The surface of a small helical protein presents a binder with a chemical compromise. Nonpolar side chains, which are favorable to bury, lie among polar and charged ones, which give up their water at a cost unless they find new partners. Here that problem was posed to a nanobody (VHH) by an ArnR1-like winged helix-turn-helix domain-containing protein from Archaeoglobaceae. Nothing was measured: all structures and effects on binding were computed, and are best read as plausible estimates.

The target sequence, possibly one domain of the protein, was: MEKVKMYKSVTHYGSFKILCILANQPARFTEIMFKSELSPSVLNKLLKDLMSLDILAKDGNNKYYLTKKGERILELLLQLYDSI

The starting nanobody was: EVQLVESGGGLVQPGRSLTLSCAASGFTLGNRVMGWYRQAPGKQRELVALIVFSKTKYADSVKGRFTISRDNAKNSIYLQMNSLRPEDTALYYCAKLELTGPDPFDVSPDYWGQGTQVTVSS

Backbone model:
Amino acid sequence: MEKVKMYKSVTHYGSFKILCILANQPARFTEIMFKSELSPSVLNKLLKDLMSLDILAKDGNNKYYLTKKGERILELLLQLYDSI
Amino acid sequence: EVQLVESGGGLVQPGRSLTLSCAASGFTLGNRVMGWYRQAPGKQRELVALIVFSKTKYADSVKGRFTISRDNAKNSIYLQMNSLRPEDTALYYCAKLELTGPDPFDVSPDYWGQGTQVTVSS
Repeated sequence: MEKVKMYKSVTHYGSFKILCILANQPARFTEIMFKSELSPSVLNKLLKDLMSLDILAKDGNNKYYLTKKGERILELLLQLYDSI
Repeated sequence: EVQLVESGGGLVQPGRSLTLSCAASGFTLGNRVMGWYRQAPGKQRELVALIVFSKTKYADSVKGRFTISRDNAKNSIYLQMNSLRPEDTALYYCAKLELTGPDPFDVSPDYWGQGTQVTVSS
């Protein structure tokens, strides 16, 4: 059930938006919130889940960025989107 | 500062091949969204090829003939153009792009190169 819960977070449309934003450049929480149009509570939950899965990380300037795993997950999501 | 410098354009005969290069500076290319556009005289600039991570997308008019690629060691992207036709004649631009909106291939140009001319003529 924990894996299903995390899978739901990874496949959430908000997570897709977050990953796309971070593919362009590392970004701080407020920048992600503005560009994604996610509420602070939803964004905070998704960021926490994505970080716990090592899809995102945070640098010394409070900027979130995609890990190598995160880049691969986004590539799979882009392929999924293109296939439907 | 971000700079994109295209090279490799020239005059070629129909049916021949040409490779365009785009050297990036001021940022690390990585898996960032990059593309090639072209503008023929009297026409609007159009997307030719797009690369997002390892995924590529092409305009219908160039599918099967053109290939975009990325070489991170050289911080560069390339456009291999095969079976060139007179209608491929255009100024070719390298672009750094941003993903926008809900379609993952919906992109907006962020920075442009100066362009390199490709002329296909007998």

Residues were numbered sequentially along each chain, not by an antibody convention. Each round edited the parent sequence, meaning the best design so far, and was judged against it.

In round 1, D103S in the binder's CDR3 loop was predicted to be tolerated. The starting nanobody could not be placed reliably on the target, and exchanging a carboxylate for a hydroxyl did not alter this. The edit was not kept.

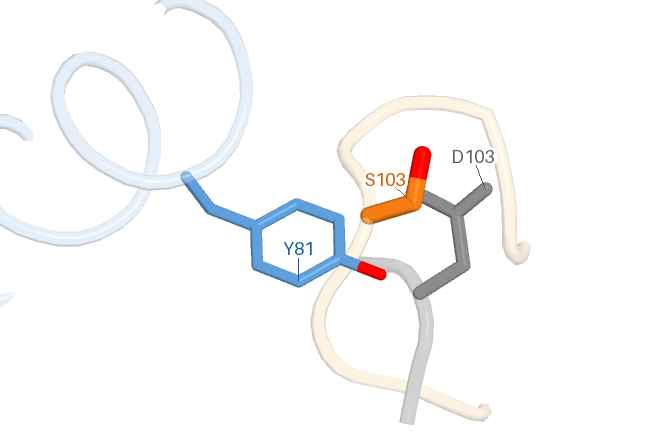
Binder edit D103S near target Y81, with the old side chain in gray, the new one in orange and the target in blue. Here and below, any dashes link polar atoms that lie close in one sampled model; some don't hold up in repeat predictions, and the text doesn't count them.

Round 2 combined E98S and L99F in CDR3, a pair predicted to be tolerated. Removing a charge and adding an aromatic ring still left the binding mode undefined, so the starting design remained the parent sequence.

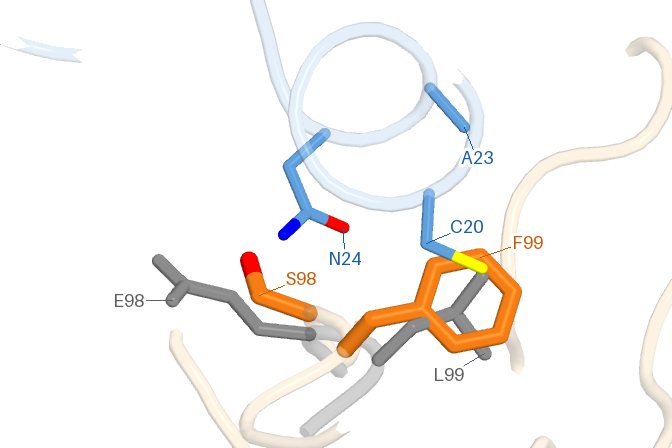
Binder edits E98S and L99F with target C20, A23 and N24.

Round 3 paired F53L in CDR2 with L99I in CDR3, and the prediction was advantageous. A credible complex emerged, in which binder L53 lay against target E71, L74 and E75, while binder I99 rested on target C20 and made a backbone hydrogen bond to target N24. These aliphatic shapes may have fitted the helical surface better, although this round could not apportion the credit. Both edits were carried forward.

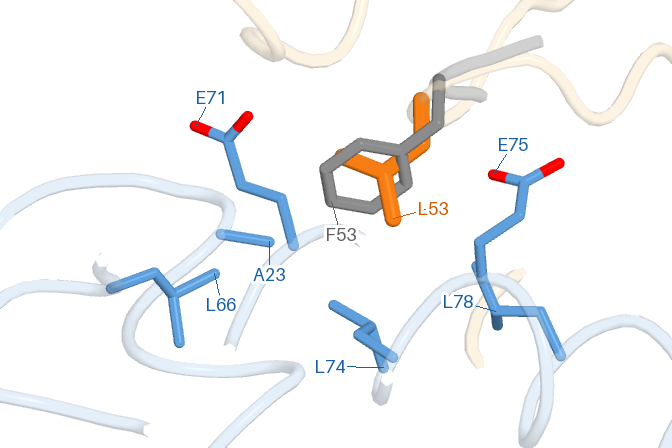
Binder edit F53L among target A23, L66, E71, L74, E75 and L78.

P104V, in CDR3, was predicted to be damaging in round 4. The proline had nestled against target F16, L78 and Y81, whereas with valine the nanobody had no dependable placement. Since valine is also nonpolar, the ring's shape or its restraint of the backbone probably mattered. Proline was retained.

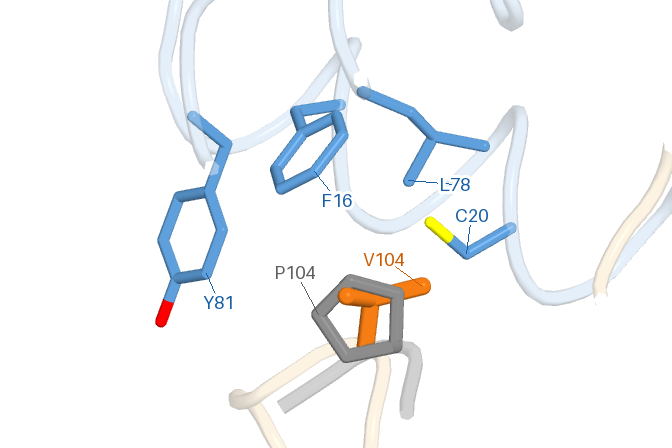
Binder edit P104V with target F16, C20, L78 and Y81.

Round 5 introduced L53I in CDR2, which was predicted to be tolerated. Both isomers met target E71, L74 and E75, suggesting that this patch was indifferent to where the side chain branched. The parent sequence kept leucine.

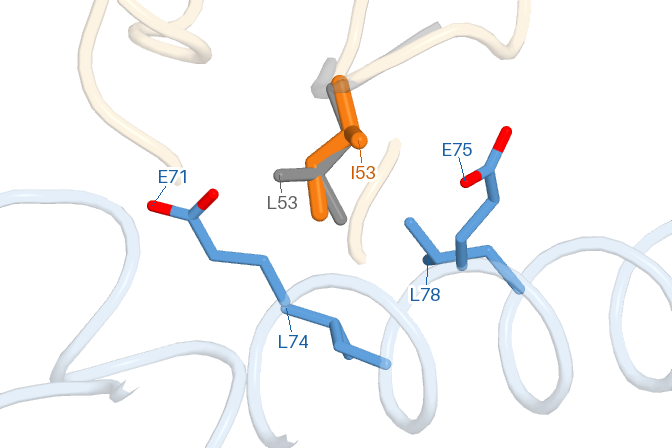
Binder edit L53I beside target E71, L74, E75 and L78.

For E98N, the CDR3 edit of round 6, the predicted effect was advantageous. Glutamate and asparagine both leaned on target N24, so the contacts did not explain the gain. A shorter, neutral amide may have been less costly to shield from water. N98 entered the parent sequence.

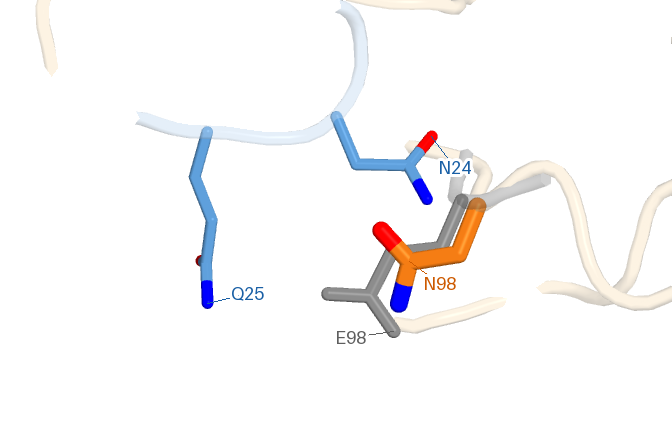
Binder edit E98N near target N24 and Q25.

In round 7, P102D in CDR3 was predicted to be tolerated. Proline had only grazed target Y13, whereas aspartate formed hydrogen bonds with it, including through the backbone, and a salt bridge with target K17. Desolvation or added loop flexibility may have offset these new interactions. The edit was not adopted.

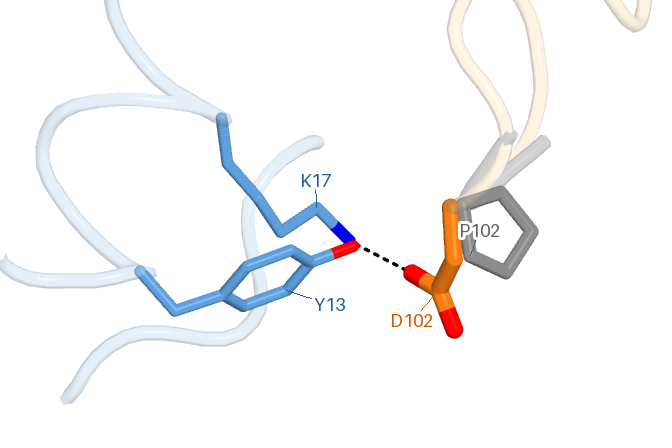
Binder edit P102D with target Y13 and K17.

Round 8 tested D103F in CDR3, with a damaging predicted effect. The aspartate had lain against target Y81, but with phenylalanine no reliable complex was obtained. A neighboring tyrosine was thus no guarantee that an aromatic ring would fit, perhaps because the loop lacked room. D103 stayed.

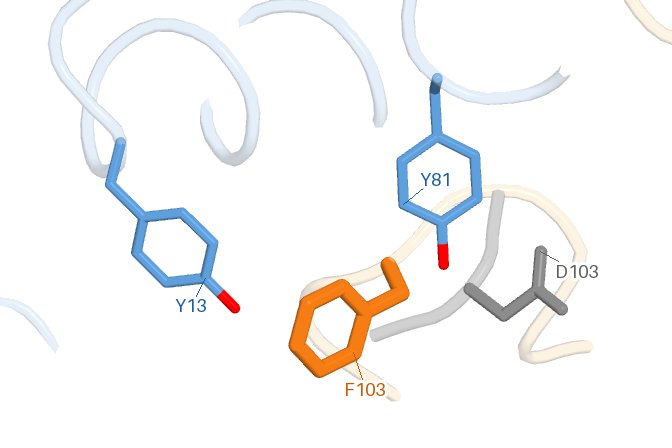
Binder edit D103F near target Y13 and Y81.

The CDR3 edit L97S, in round 9, was predicted to be damaging. Leucine had merely brushed target N24, and serine made no persistent contact. So small a difference hardly accounted for the result, and the leucine, which was retained, may instead have supported the loop itself.

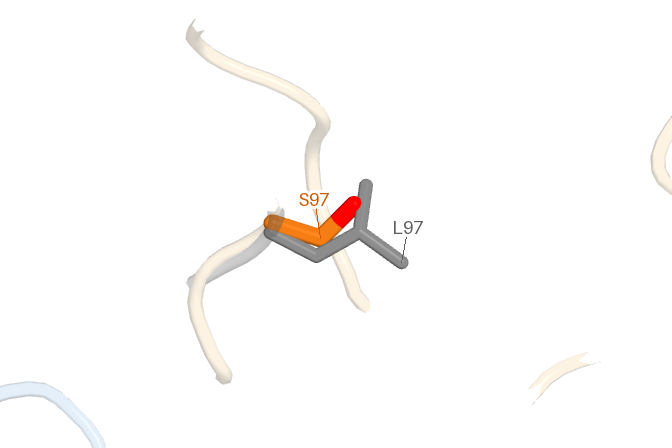
Binder edit L97S, with no target residue close enough to be drawn.

Round 10 made N31F in CDR1, an edit predicted to be damaging. Asparagine had touched target E71 and hydrogen-bonded to it, while the phenylalanine variant could not be positioned with confidence. A bulky ring with no hydrogen-bond donor was presumably a poor partner for the carboxylate. The parent sequence was unchanged.

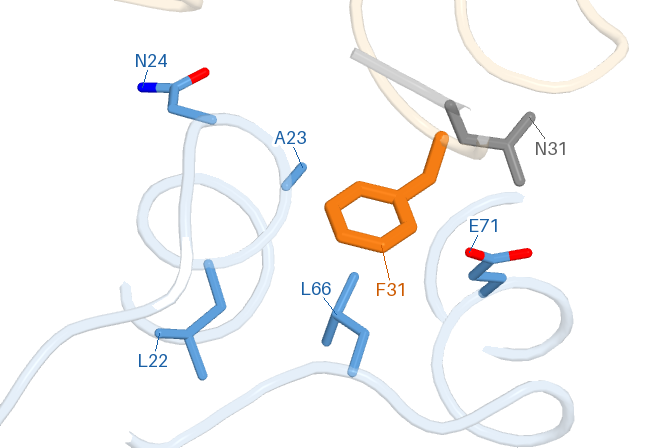
Binder edit N31F with target L22, A23, N24, L66 and E71.

In round 11, I99L restored the original residue at this CDR3 position and was predicted to be damaging. Leucine still reached target C20 but lost the backbone hydrogen bond to target N24, which bonded instead with binder V33, L97 and N98. Packing was also lost between binder N98 and target N24, and between binder F105 and target D82. Isoleucine, branched nearer the backbone, may have held the loop in a better shape, and it was kept.

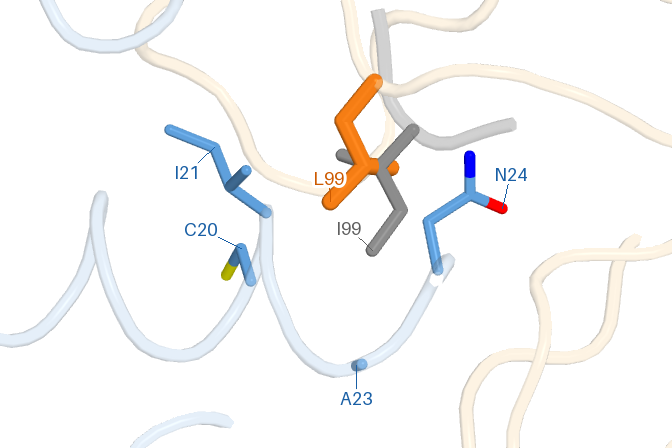
Binder edit I99L beside target C20, I21, A23 and N24.

V52I, in CDR2, was predicted to be advantageous in round 12. Both residues pressed against target L78, and the extra methylene group plausibly filled this hydrophobic contact more completely. I52 was carried forward.

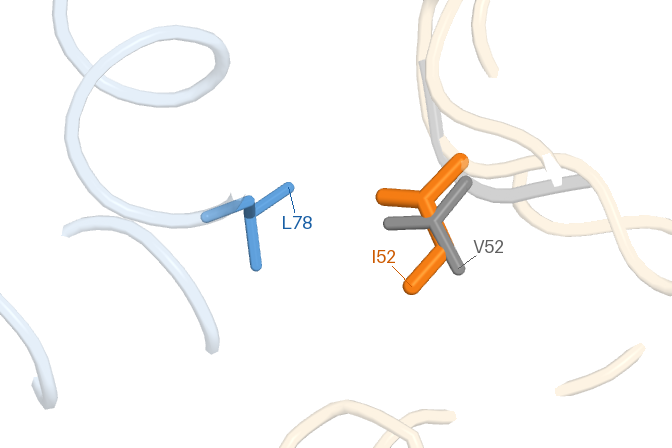
Binder edit V52I beside target L78.

Round 13 joined L53I in CDR2 to P104E in CDR3, a combination predicted to be severely damaging. Binder I53 preserved the contacts with target E71, L74 and E75, but E104 found no stable partner in place of target F16, L78 and Y81. Binder P102 settled on target F16, while binder F105 lost target Y81 and D82. Because L53I alone had been tolerated in an earlier parent sequence, the likelier cause was the replacement of proline by a charged residue at a nonpolar patch. Neither edit was kept.

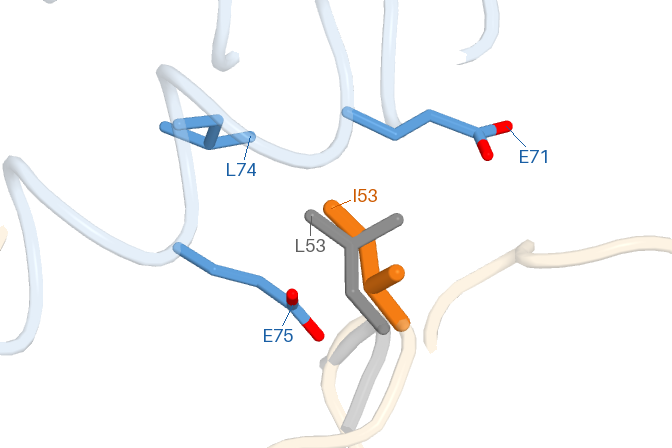
Binder edit L53I with target E71, L74 and E75.

In round 14, the predicted effect of K55Y in CDR2 was advantageous. Lysine had hydrogen-bonded to target Q79 and lain against target D82 in a salt bridge. Tyrosine spread across target L78, Q79 and D82, with a hydrogen bond to the last. Broader coverage of the helix apparently outweighed the loss of both the ion pair and the packing of binder N31 against target E71. Y55 joined the parent sequence.

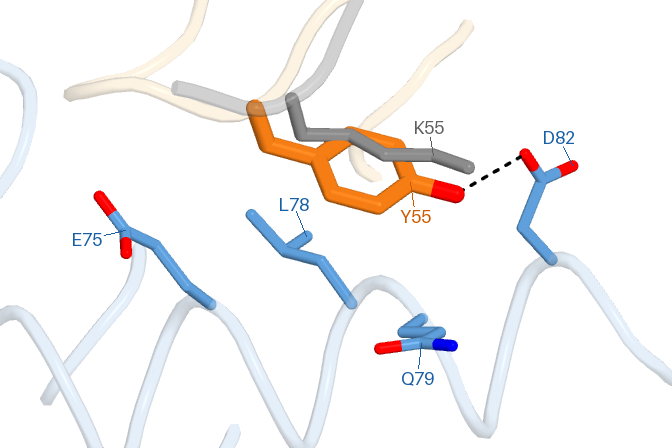
Binder edit K55Y with target E75, L78, Q79 and D82.

Round 15 examined P104E alone, and it was predicted to be damaging. Glutamate gave up the proline's contacts with target F16, L78 and Y81 and only skimmed target K17. Binder T100 gained target I21 and binder P102 gained target Y13 and F16, but binder F105 parted from target L78, Y81 and D82. Together with the valine result, this suggested that proline both covered the patch and positioned its neighbor. The edit was discarded.

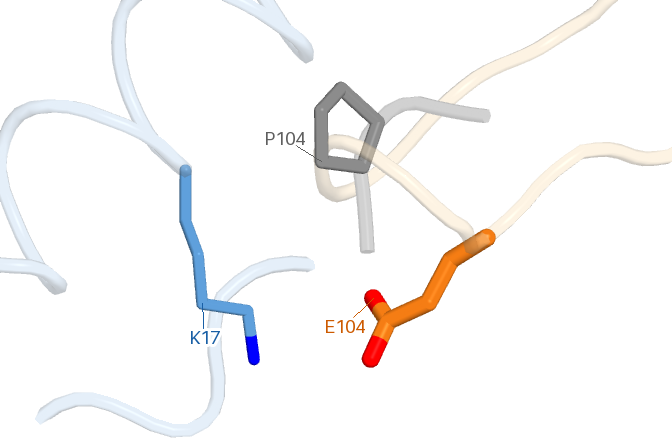
Binder edit P104E near target K17, with the old binder laid onto the new pose.

S54N, the CDR2 edit of round 16, was predicted to be tolerated. Serine and asparagine each made backbone and side-chain hydrogen bonds with target E75, so either small polar residue seemed adequate. The parent sequence kept serine.

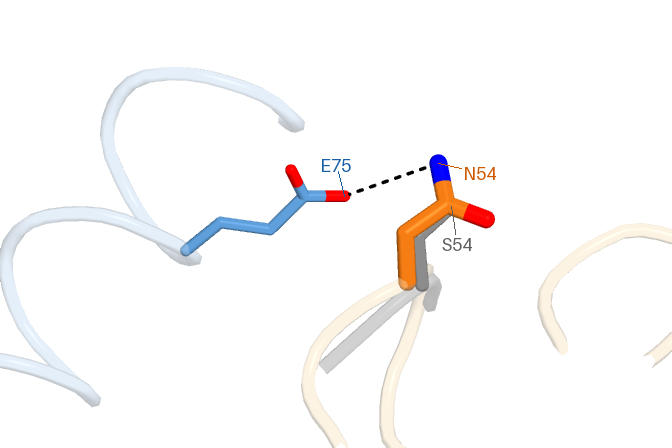
Binder edit S54N beside target E75.

The best design overall arose in round 14 and carried V52I, F53L, K55Y, E98N and L99I. It was predicted to be far better than the start, and its interface was modelled with confidence.

Its sequence was: EVQLVESGGGLVQPGRSLTLSCAASGFTLGNRVMGWYRQAPGKQRELVALIILSYTKYADSVKGRFTISRDNAKNSIYLQMNSLRPEDTALYYCAKLNITGPDPFDVSPDYWGQGTQVTVSS

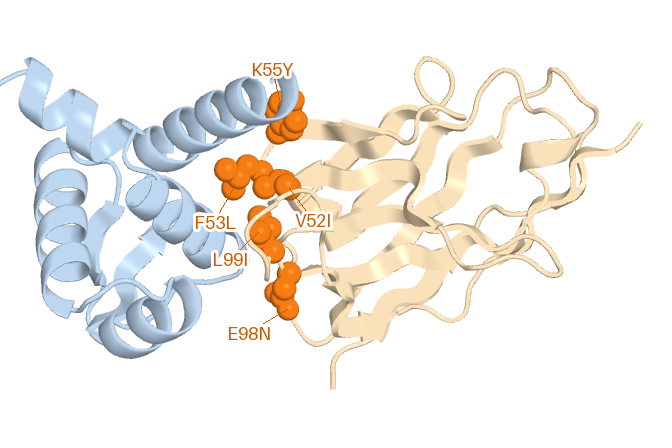
The whole final complex, with the target in pale blue, the binder in pale orange and side chains that differ from the start as orange spheres.

Taken together, the predictions favored a binder that covered the nonpolar surface around target L78 while giving the nearby carboxylates polar partners. In CDR2, this meant isoleucine at 52, leucine or isoleucine at 53, and tyrosine at 55. Binder N31 hydrogen-bonded to target E71, as did serine or asparagine at 54 to target E75, and binder K57, which was never varied, formed a salt bridge with target D82. In CDR3, the predictions favored a neutral amide at 98 and isoleucine at 99, facing target N24 and C20, with binder D103, P104 and F105 together covering target F16, L78, Y81 and D82. They disfavored replacing P104, putting phenylalanine at 31 or 103, shrinking L97 to serine and returning position 99 to leucine. Additional polar contacts alone brought no predicted benefit, and edits that drew binder F105 away from its partners were best avoided.